# Side-chain swaps in a minibinder against an NlpC/P60 domain-containing protein

Target sequence: MRPTILDFVGKTWAELPCWELVVAWYAAQGITLRPYTDYWMCGAPSDAGLAEWTPADEPREGDVLAMNLTGRAADHVGICLGGGKFLHSTEYAGVCVEQLERYRRRIMGIYRYTGGKA

Starting minibinder, 67 residues: MLRIKVKKEDVKKAIKLIKEHIEKLGFDGIVMSYDKDDGTYDIYIFDDDVDYKELKEKLKDEDIEVL

The two are predicted to dock like this:
């Protein structure tokens, strides 16, 4: 049985931090992701990350959004839901669904899961 | 459509009430954002087939603002 969005929203950041939220979304799809540091370094994919994630120009459901929430280097991730929406977890608000347009200037990169099948 | 404004301390209660009323809601059926200035969530639920009358009353009974 696939979880609903109501199983995610309302959780705190301590319960479900930003990358762990992405992992949980993919686990609901039957896909086991690696820890954050296996894929990402300073908001960009590592060499291992590029083996399983490819840069994209337009967001699609399931894409990881590398984000700069504080004005520093990319320090946050979210996951695209389609329909101009994305899911993320922040320290101040926990798990929310927000509009991509509101965060357009905070999105530093879009990365699409390939699982190593390029 | 349902729109509510809910304090951070009440957000889990609000989600619980919505979940009890709406059995399944797709990932495209919600927008939920937080306003740091007043400490509240603005939550939109989009499901045209749902009758929100009873849910609105339950939310109001818990002092959750229904817009």
């Amino acid at each position: 049985m696939r979880p609903t969005i109501l199983d995610f929203v309302g959780k705190t950041w301590a319960e479900l931090p930003c990358w762990e939220l992405v992992v949980a979304w993919y686990a609901a799809q039957g896909i086991t992701l690696r820890p954050y540091t296996d894929y990402w370094m300073c908001g960009a994919p590592s060499d291992a990350g590029l083996a399983e994630w490819t840069p994209a120009d337009e967001p699609r459901e399931g894409d990881v959004l590398a984000m700069n929430l504080t004005g520093r280097a990319a320090d946050h991730v979210g996951i695209c839901l389609g329909g101009g929406k994305f899911l993320h977890s922040t320290e101040y608000a926990g798990v929310c669904v927000e509009q991509l347009e509101r965060y357009r200037r905070r999105i530093m990169g879009i990365y699409r899961y390939t699982g190593g099948k390029a | 459509m349902l729109r509510i404004k809910v304090k951070k301390e009440d957000v889990k209660k609000a989600i619980k009430l919505i979940k009890e009323h709406i059995e399944k809601l797709g990932f495209d059926g919600i927008v939920m954002s937080y306003d740091k200035d007043d400490g509240t969530y603005d939550i939109y639920i989009f499901d045209d087939d749902v009758d929100y009358k009873e849910l609105k009353e339950k939310l109001k009974d818990e002092d959750i603002e229904v817009l």

The site combined a greasy target patch (I5, L6, V9) with an exposed strand around C96 and V97. The binder laid its first helix and a loop over the patch and paired its second strand with the target's. All structures and binding effects here were computed, and none was measured. Each trial was compared with the baseline, the best design up to that point.

## Trial 1: M32F

Put simply, M32F was predicted to make the binder stick less tightly. In the second strand, M32 lay against target V9 and C96 and shared a backbone hydrogen bond with V97. Phenylalanine kept these and reached target G10, but binder I15 and I30 lost V9, and binder K12 lost its bond to G10. The rigid ring probably crowded its neighbours.

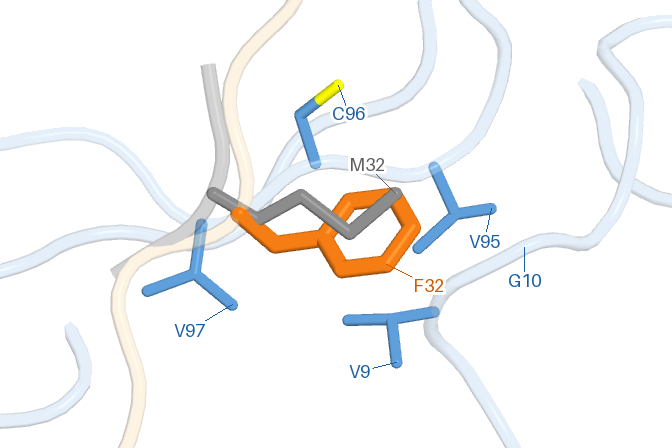
M32F beside target V9, G10 and C96, with the old side chain gray, the new one orange and target residues blue. Each close-up shows one of several predicted models, with close polar atoms joined by dashes; only those that persist from model to model count as bonds in the text.

## Trial 2: I18V/M32I/S33H/Y34D

Predicted affinity after I18V/M32I/S33H/Y34D stood far below the baseline's, and the binder could not be placed reliably. Valine shortened a helix contact with target L6, while aspartate replaced the ring resting on target Y92 and A93. Lost nonpolar surface may have mattered, though no swap was isolated.

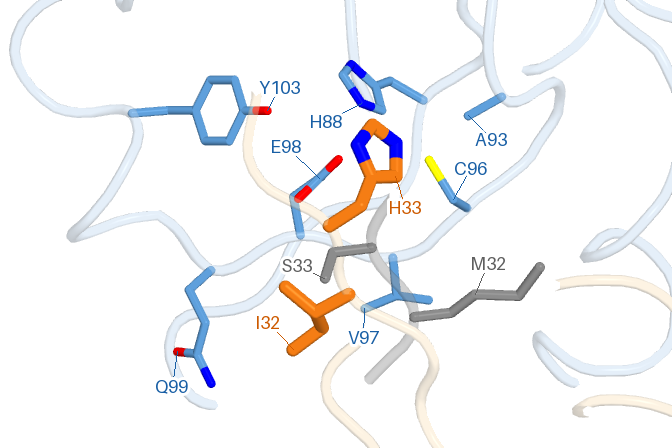
M32I and S33H near target C96, V97 and E98.

## Trial 3: K12G/F27I/V31P/Y34F

What K12G/F27I/V31P/Y34F did was sharply reduce predicted binding. The binder shifted: position 12 lost its salt bridge to target E15, position 27 left the surface, and position 34 moved from target Y92 and A93 to Q99. Glycine in a helix and proline in a strand may also have strained the fold.

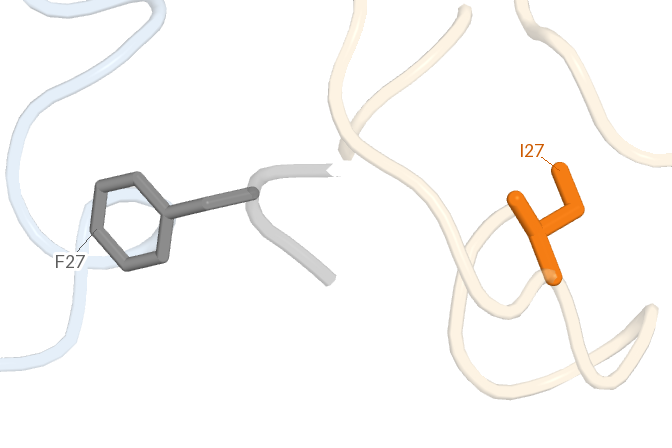
F27I, with the old binder laid onto the new pose and no target residue near enough to draw.

## Trial 4: F27S

When F27S was introduced, the modelled complex was much weaker and had no dependable arrangement. In the binder's loop, F27 had nestled among target T4, I5, F8, W25 and L81. Serine was probably too short to replace that packing or reach another partner.

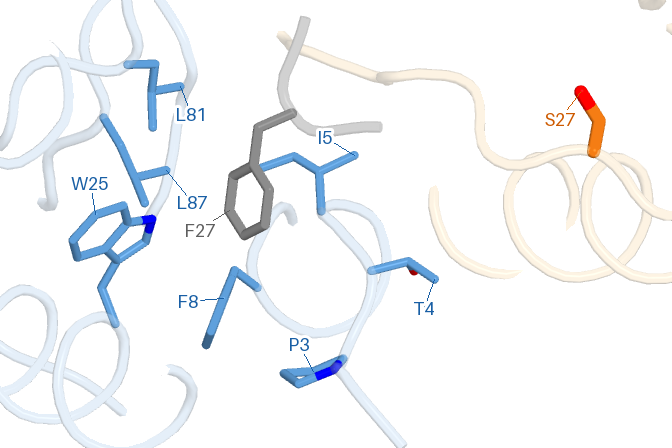
F27S laid onto the earlier pose, near target I5, F8, W25 and L81.

## Trial 5: K8M/V11A/L25Y/I30M

K8M/V11A/L25Y/I30M made the binder stick far less tightly in the prediction, leaving its position uncertain. Methionine could not repeat binder K8's hydrogen bond to the target Y92 backbone. Binder L25 and I30 had together covered target I5, L6, V9 and V97, and their replacements may have fitted poorly.

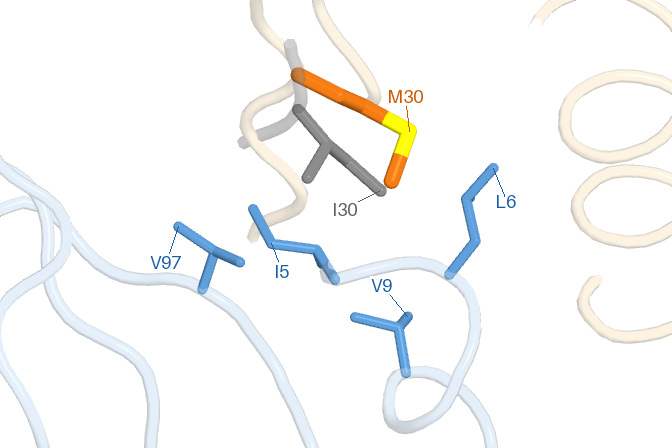
I30M among target I5, L6, V9 and V97.

## Trial 6: K12T

Computed affinity after K12T stood below the baseline's. From the first helix, lysine had formed a salt bridge with target E15 and a hydrogen bond to the G10 backbone. Threonine only grazed G10, suggesting that this position needed length and positive charge.

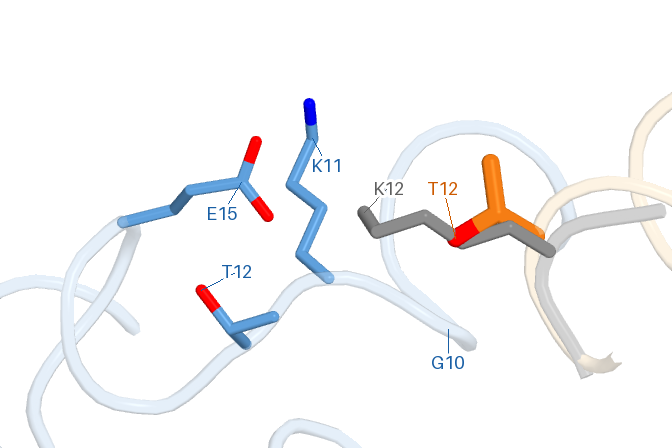
K12T near target G10 and E15.

## Trial 7: F27N

What F27N did, basically, was boost predicted binding. Asparagine gave up most of the ring's packing, stayed against target L81 and formed a hydrogen bond to target E61. Binder K12 lost its G10 bond but kept its salt bridge. Given serine's result, polarity alone seemed insufficient, and the amide's reach to E61 may have made the difference. This design became the baseline.

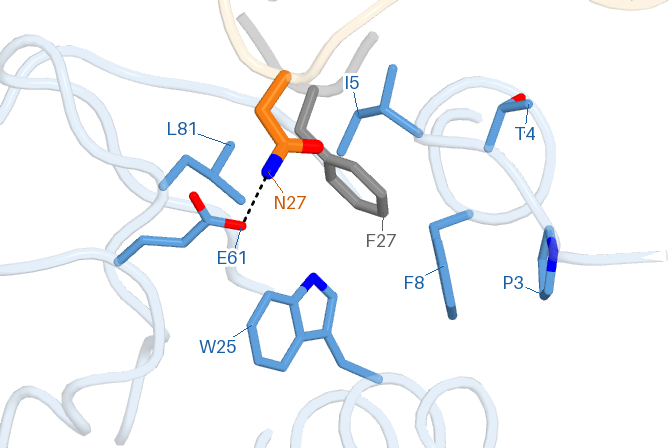
F27N near target W25, E61 and L81.

## Trial 8: G26E/M32Y/K36L/Y41H

With G26E/M32Y/K36L/Y41H, the predicted complex was far weaker, with no trustworthy placement. Position 32 again received a ring, and histidine replaced the third-strand tyrosine that had touched target C96 and bonded to the A93 backbone. Either change, or the loop swaps beside target I5 and Y92, could have contributed.

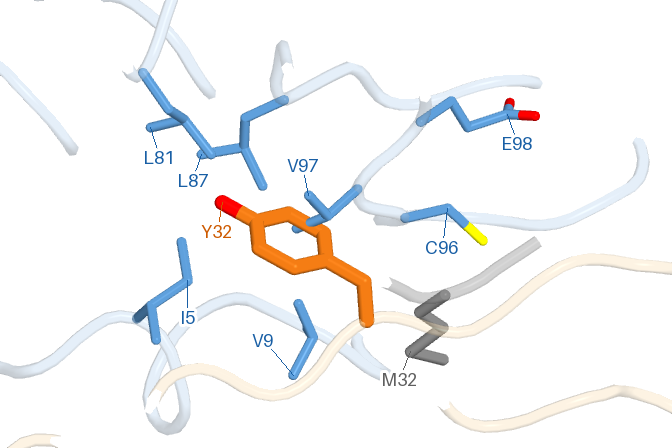
M32Y laid onto the earlier pose, near target V9, C96 and V97.

## Trial 9: V31L/S33R/K36R/E57R

Put simply, V31L/S33R/K36R/E57R was predicted to make the binder stick more tightly. Position 31 traded target K85 for E98 and Q99. Where serine had only brushed the target, R33 lay against target R102 despite their like charges. Binder R36 kept the contact with target Y92, and position 57 stayed clear of the interface. Longer side chains may have covered more surface, but none could be credited alone. All four swaps entered the baseline.

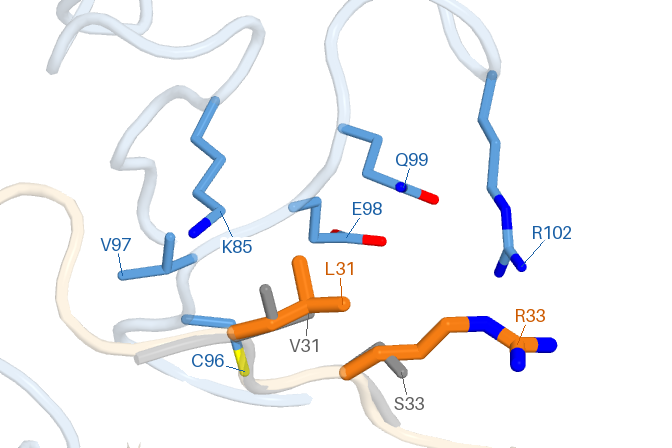
V31L and S33R near target K85, E98, Q99 and R102.

## Trial 10: K24R/L25P/D28N/R36K

Predicted affinity after K24R/L25P/D28N/R36K fell below the baseline's. Binder R24 gained contacts with target M1, R2 and T4. However, position 25 lost target I5, position 28 its backbone bond to K85, and position 36 its hold on Y92. Binder I30 also left target V9 and V97, perhaps because proline reshaped the preceding loop.

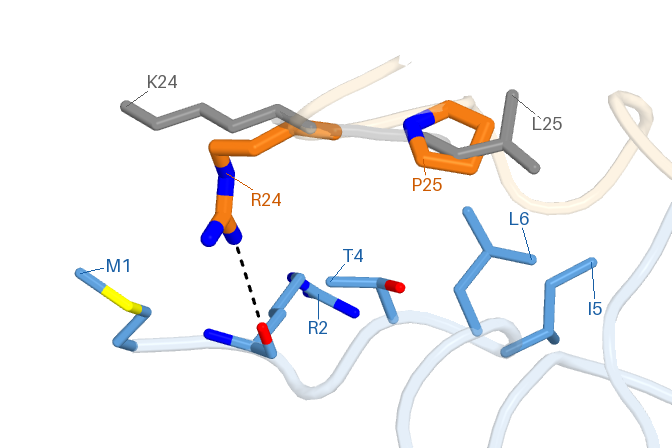
L25P and K24R near target M1, R2, T4, I5 and L6.

## Trial 11: D28N

What D28N did was leave predicted binding about as it was. The loop's bond to target K85 used the binder's backbone and survived removal of the charge, while binder N27 gained contact with target W25. This suggested that the previous trial's loss involved its other swaps. The baseline kept D28.

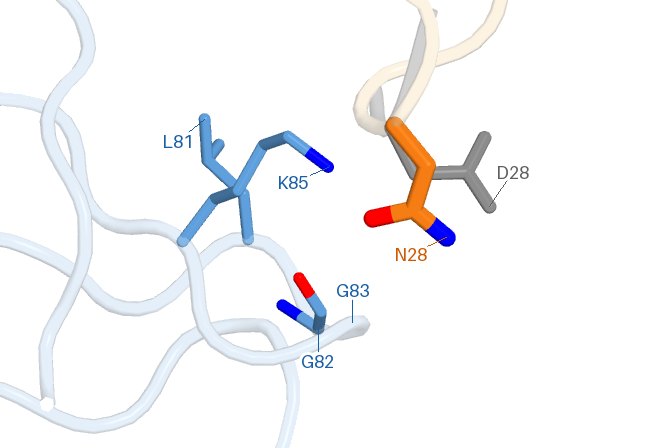
D28N near target G83 and K85.

## Trial 12: K8S/I15L/L31M/R36K

When K8S/I15L/L31M/R36K was introduced, the modelled complex was weaker. Binder L15 still met target V9, and M31 kept Q99 but lost E98. Positions 8 and 36 both let go of target Y92. Binder I30 gained a backbone bond to K85 but lost V97, and binder K19 slipped off L6. Releasing Y92 plausibly contributed.

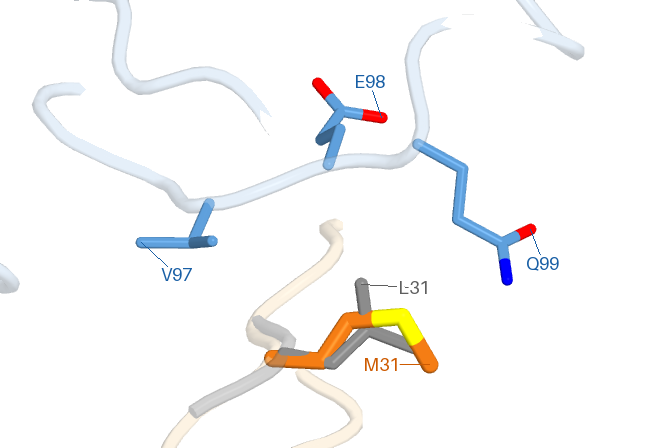
L31M near target V97, E98 and Q99.

## Trial 13: D28P/L31V/R33Q/R36D

D28P/L31V/R33Q/R36D was predicted to make the binder stick much less tightly, and no convincing complex emerged. Proline restricted the loop backbone that had bonded to target K85. The other swaps shortened side chains that had met target E98, Q99, R102 and Y92, so several losses may have added up.

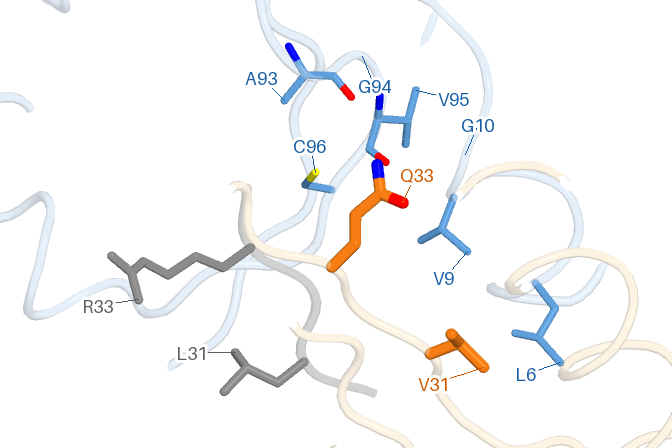
L31V and R33Q laid onto the earlier pose, with target V9, A93, V95 and C96 drawn.

## Trial 14: K12F/L25M/L31D/R36M

Computed affinity after K12F/L25M/L31D/R36M stood far below the baseline's, with the binder's placement unresolved. Phenylalanine could not form the salt bridge to target E15, and aspartate put a negative charge where leucine had met target E98. Both were plausible costs, though neither was tested alone.

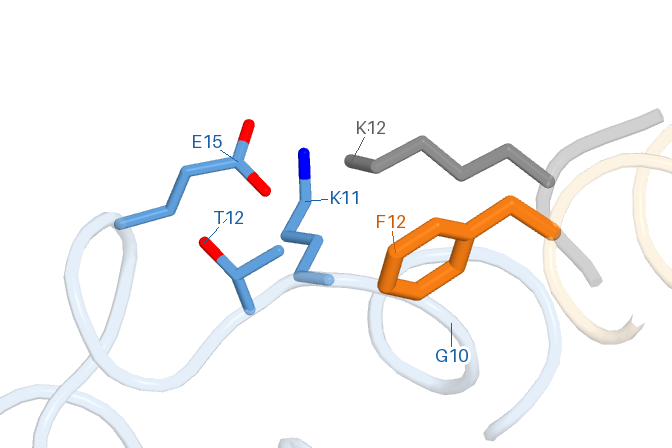
K12F near target G10 and E15.

## Trial 15: L25V/M32L/R33S/R36P

What L25V/M32L/R33S/R36P did was reduce predicted binding. Binder V25 and L32 kept their predecessors' partners, including the backbone bond to target V97. Binder S33 lost target R102 and P36 lost Y92, making these the more visible explanations.

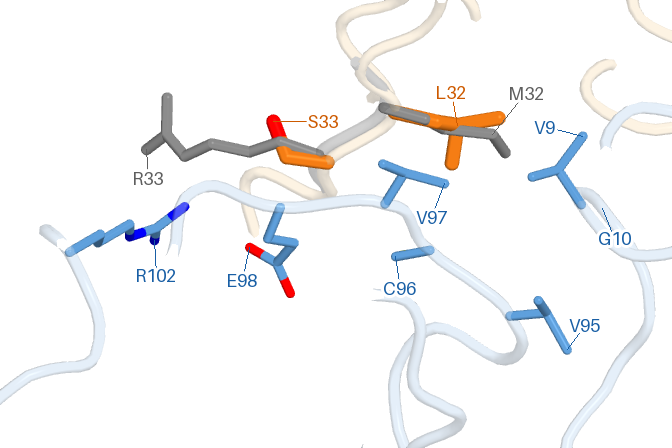
M32L and R33S near target V9, C96, V97 and R102.

## Trial 16: I15E/K19G/L25F/R36M

With I15E/K19G/L25F/R36M, the predicted complex was far weaker and could not be modelled with confidence. Glutamate brought charge to a spot that had faced nonpolar target V9. Glycine removed the lysine that had lain on target L6 and formed a salt bridge with D7. Together these probably loosened the first helix's grip.

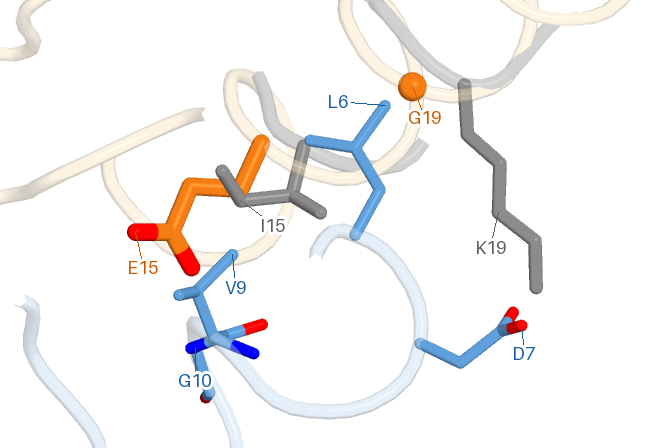
K19G and I15E laid onto the earlier pose, near target L6, D7 and V9.

## The final design

The best design came from trial 9 and carried F27N/V31L/S33R/K36R/E57R. It was predicted to bind far better than the start, with a confidently modelled interface.

Final sequence: MLRIKVKKEDVKKAIKLIKEHIEKLGNDGILMRYDRDDGTYDIYIFDDDVDYKELKRKLKDEDIEVL

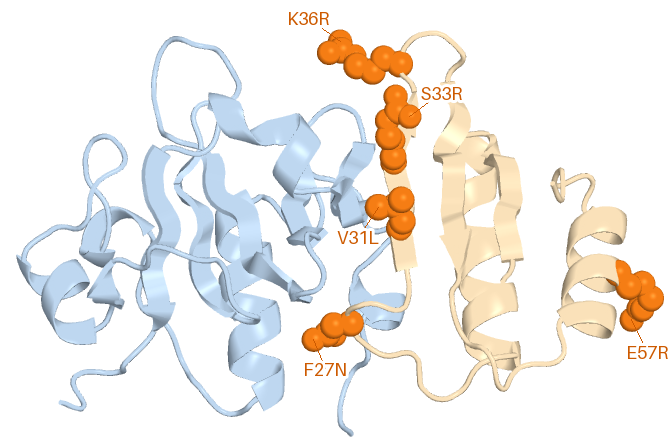
The whole final complex, with the target pale blue, the binder pale orange and side chains that differ from the start as orange spheres.

## What this target wants from a binder

The predictions favored aliphatic side chains at binder I15, I18, L25 and I30 over target I5, L6 and V9, with flexible M32 where the strands paired. Around that core, they favored long, positive side chains: binder K8 reaching the target Y92 backbone, K12 reaching E15 and K19 reaching D7. Binder Y34 and Y41 covered the region around target A93.

At binder position 27, asparagine bonding to target E61 was preferred over phenylalanine, while serine fared much worse. Binder L31, R33 and R36, against target E98, Q99, R102 and Y92, were supported as a group. Position 28 accepted aspartate or asparagine.

Single swaps argued against phenylalanine at binder position 32, threonine at 12 and serine at 27. Combined swaps gave less direct warnings against proline at the interface, glycine in the first helix, and acidic residues at binder positions 15, 31, 34 and 36.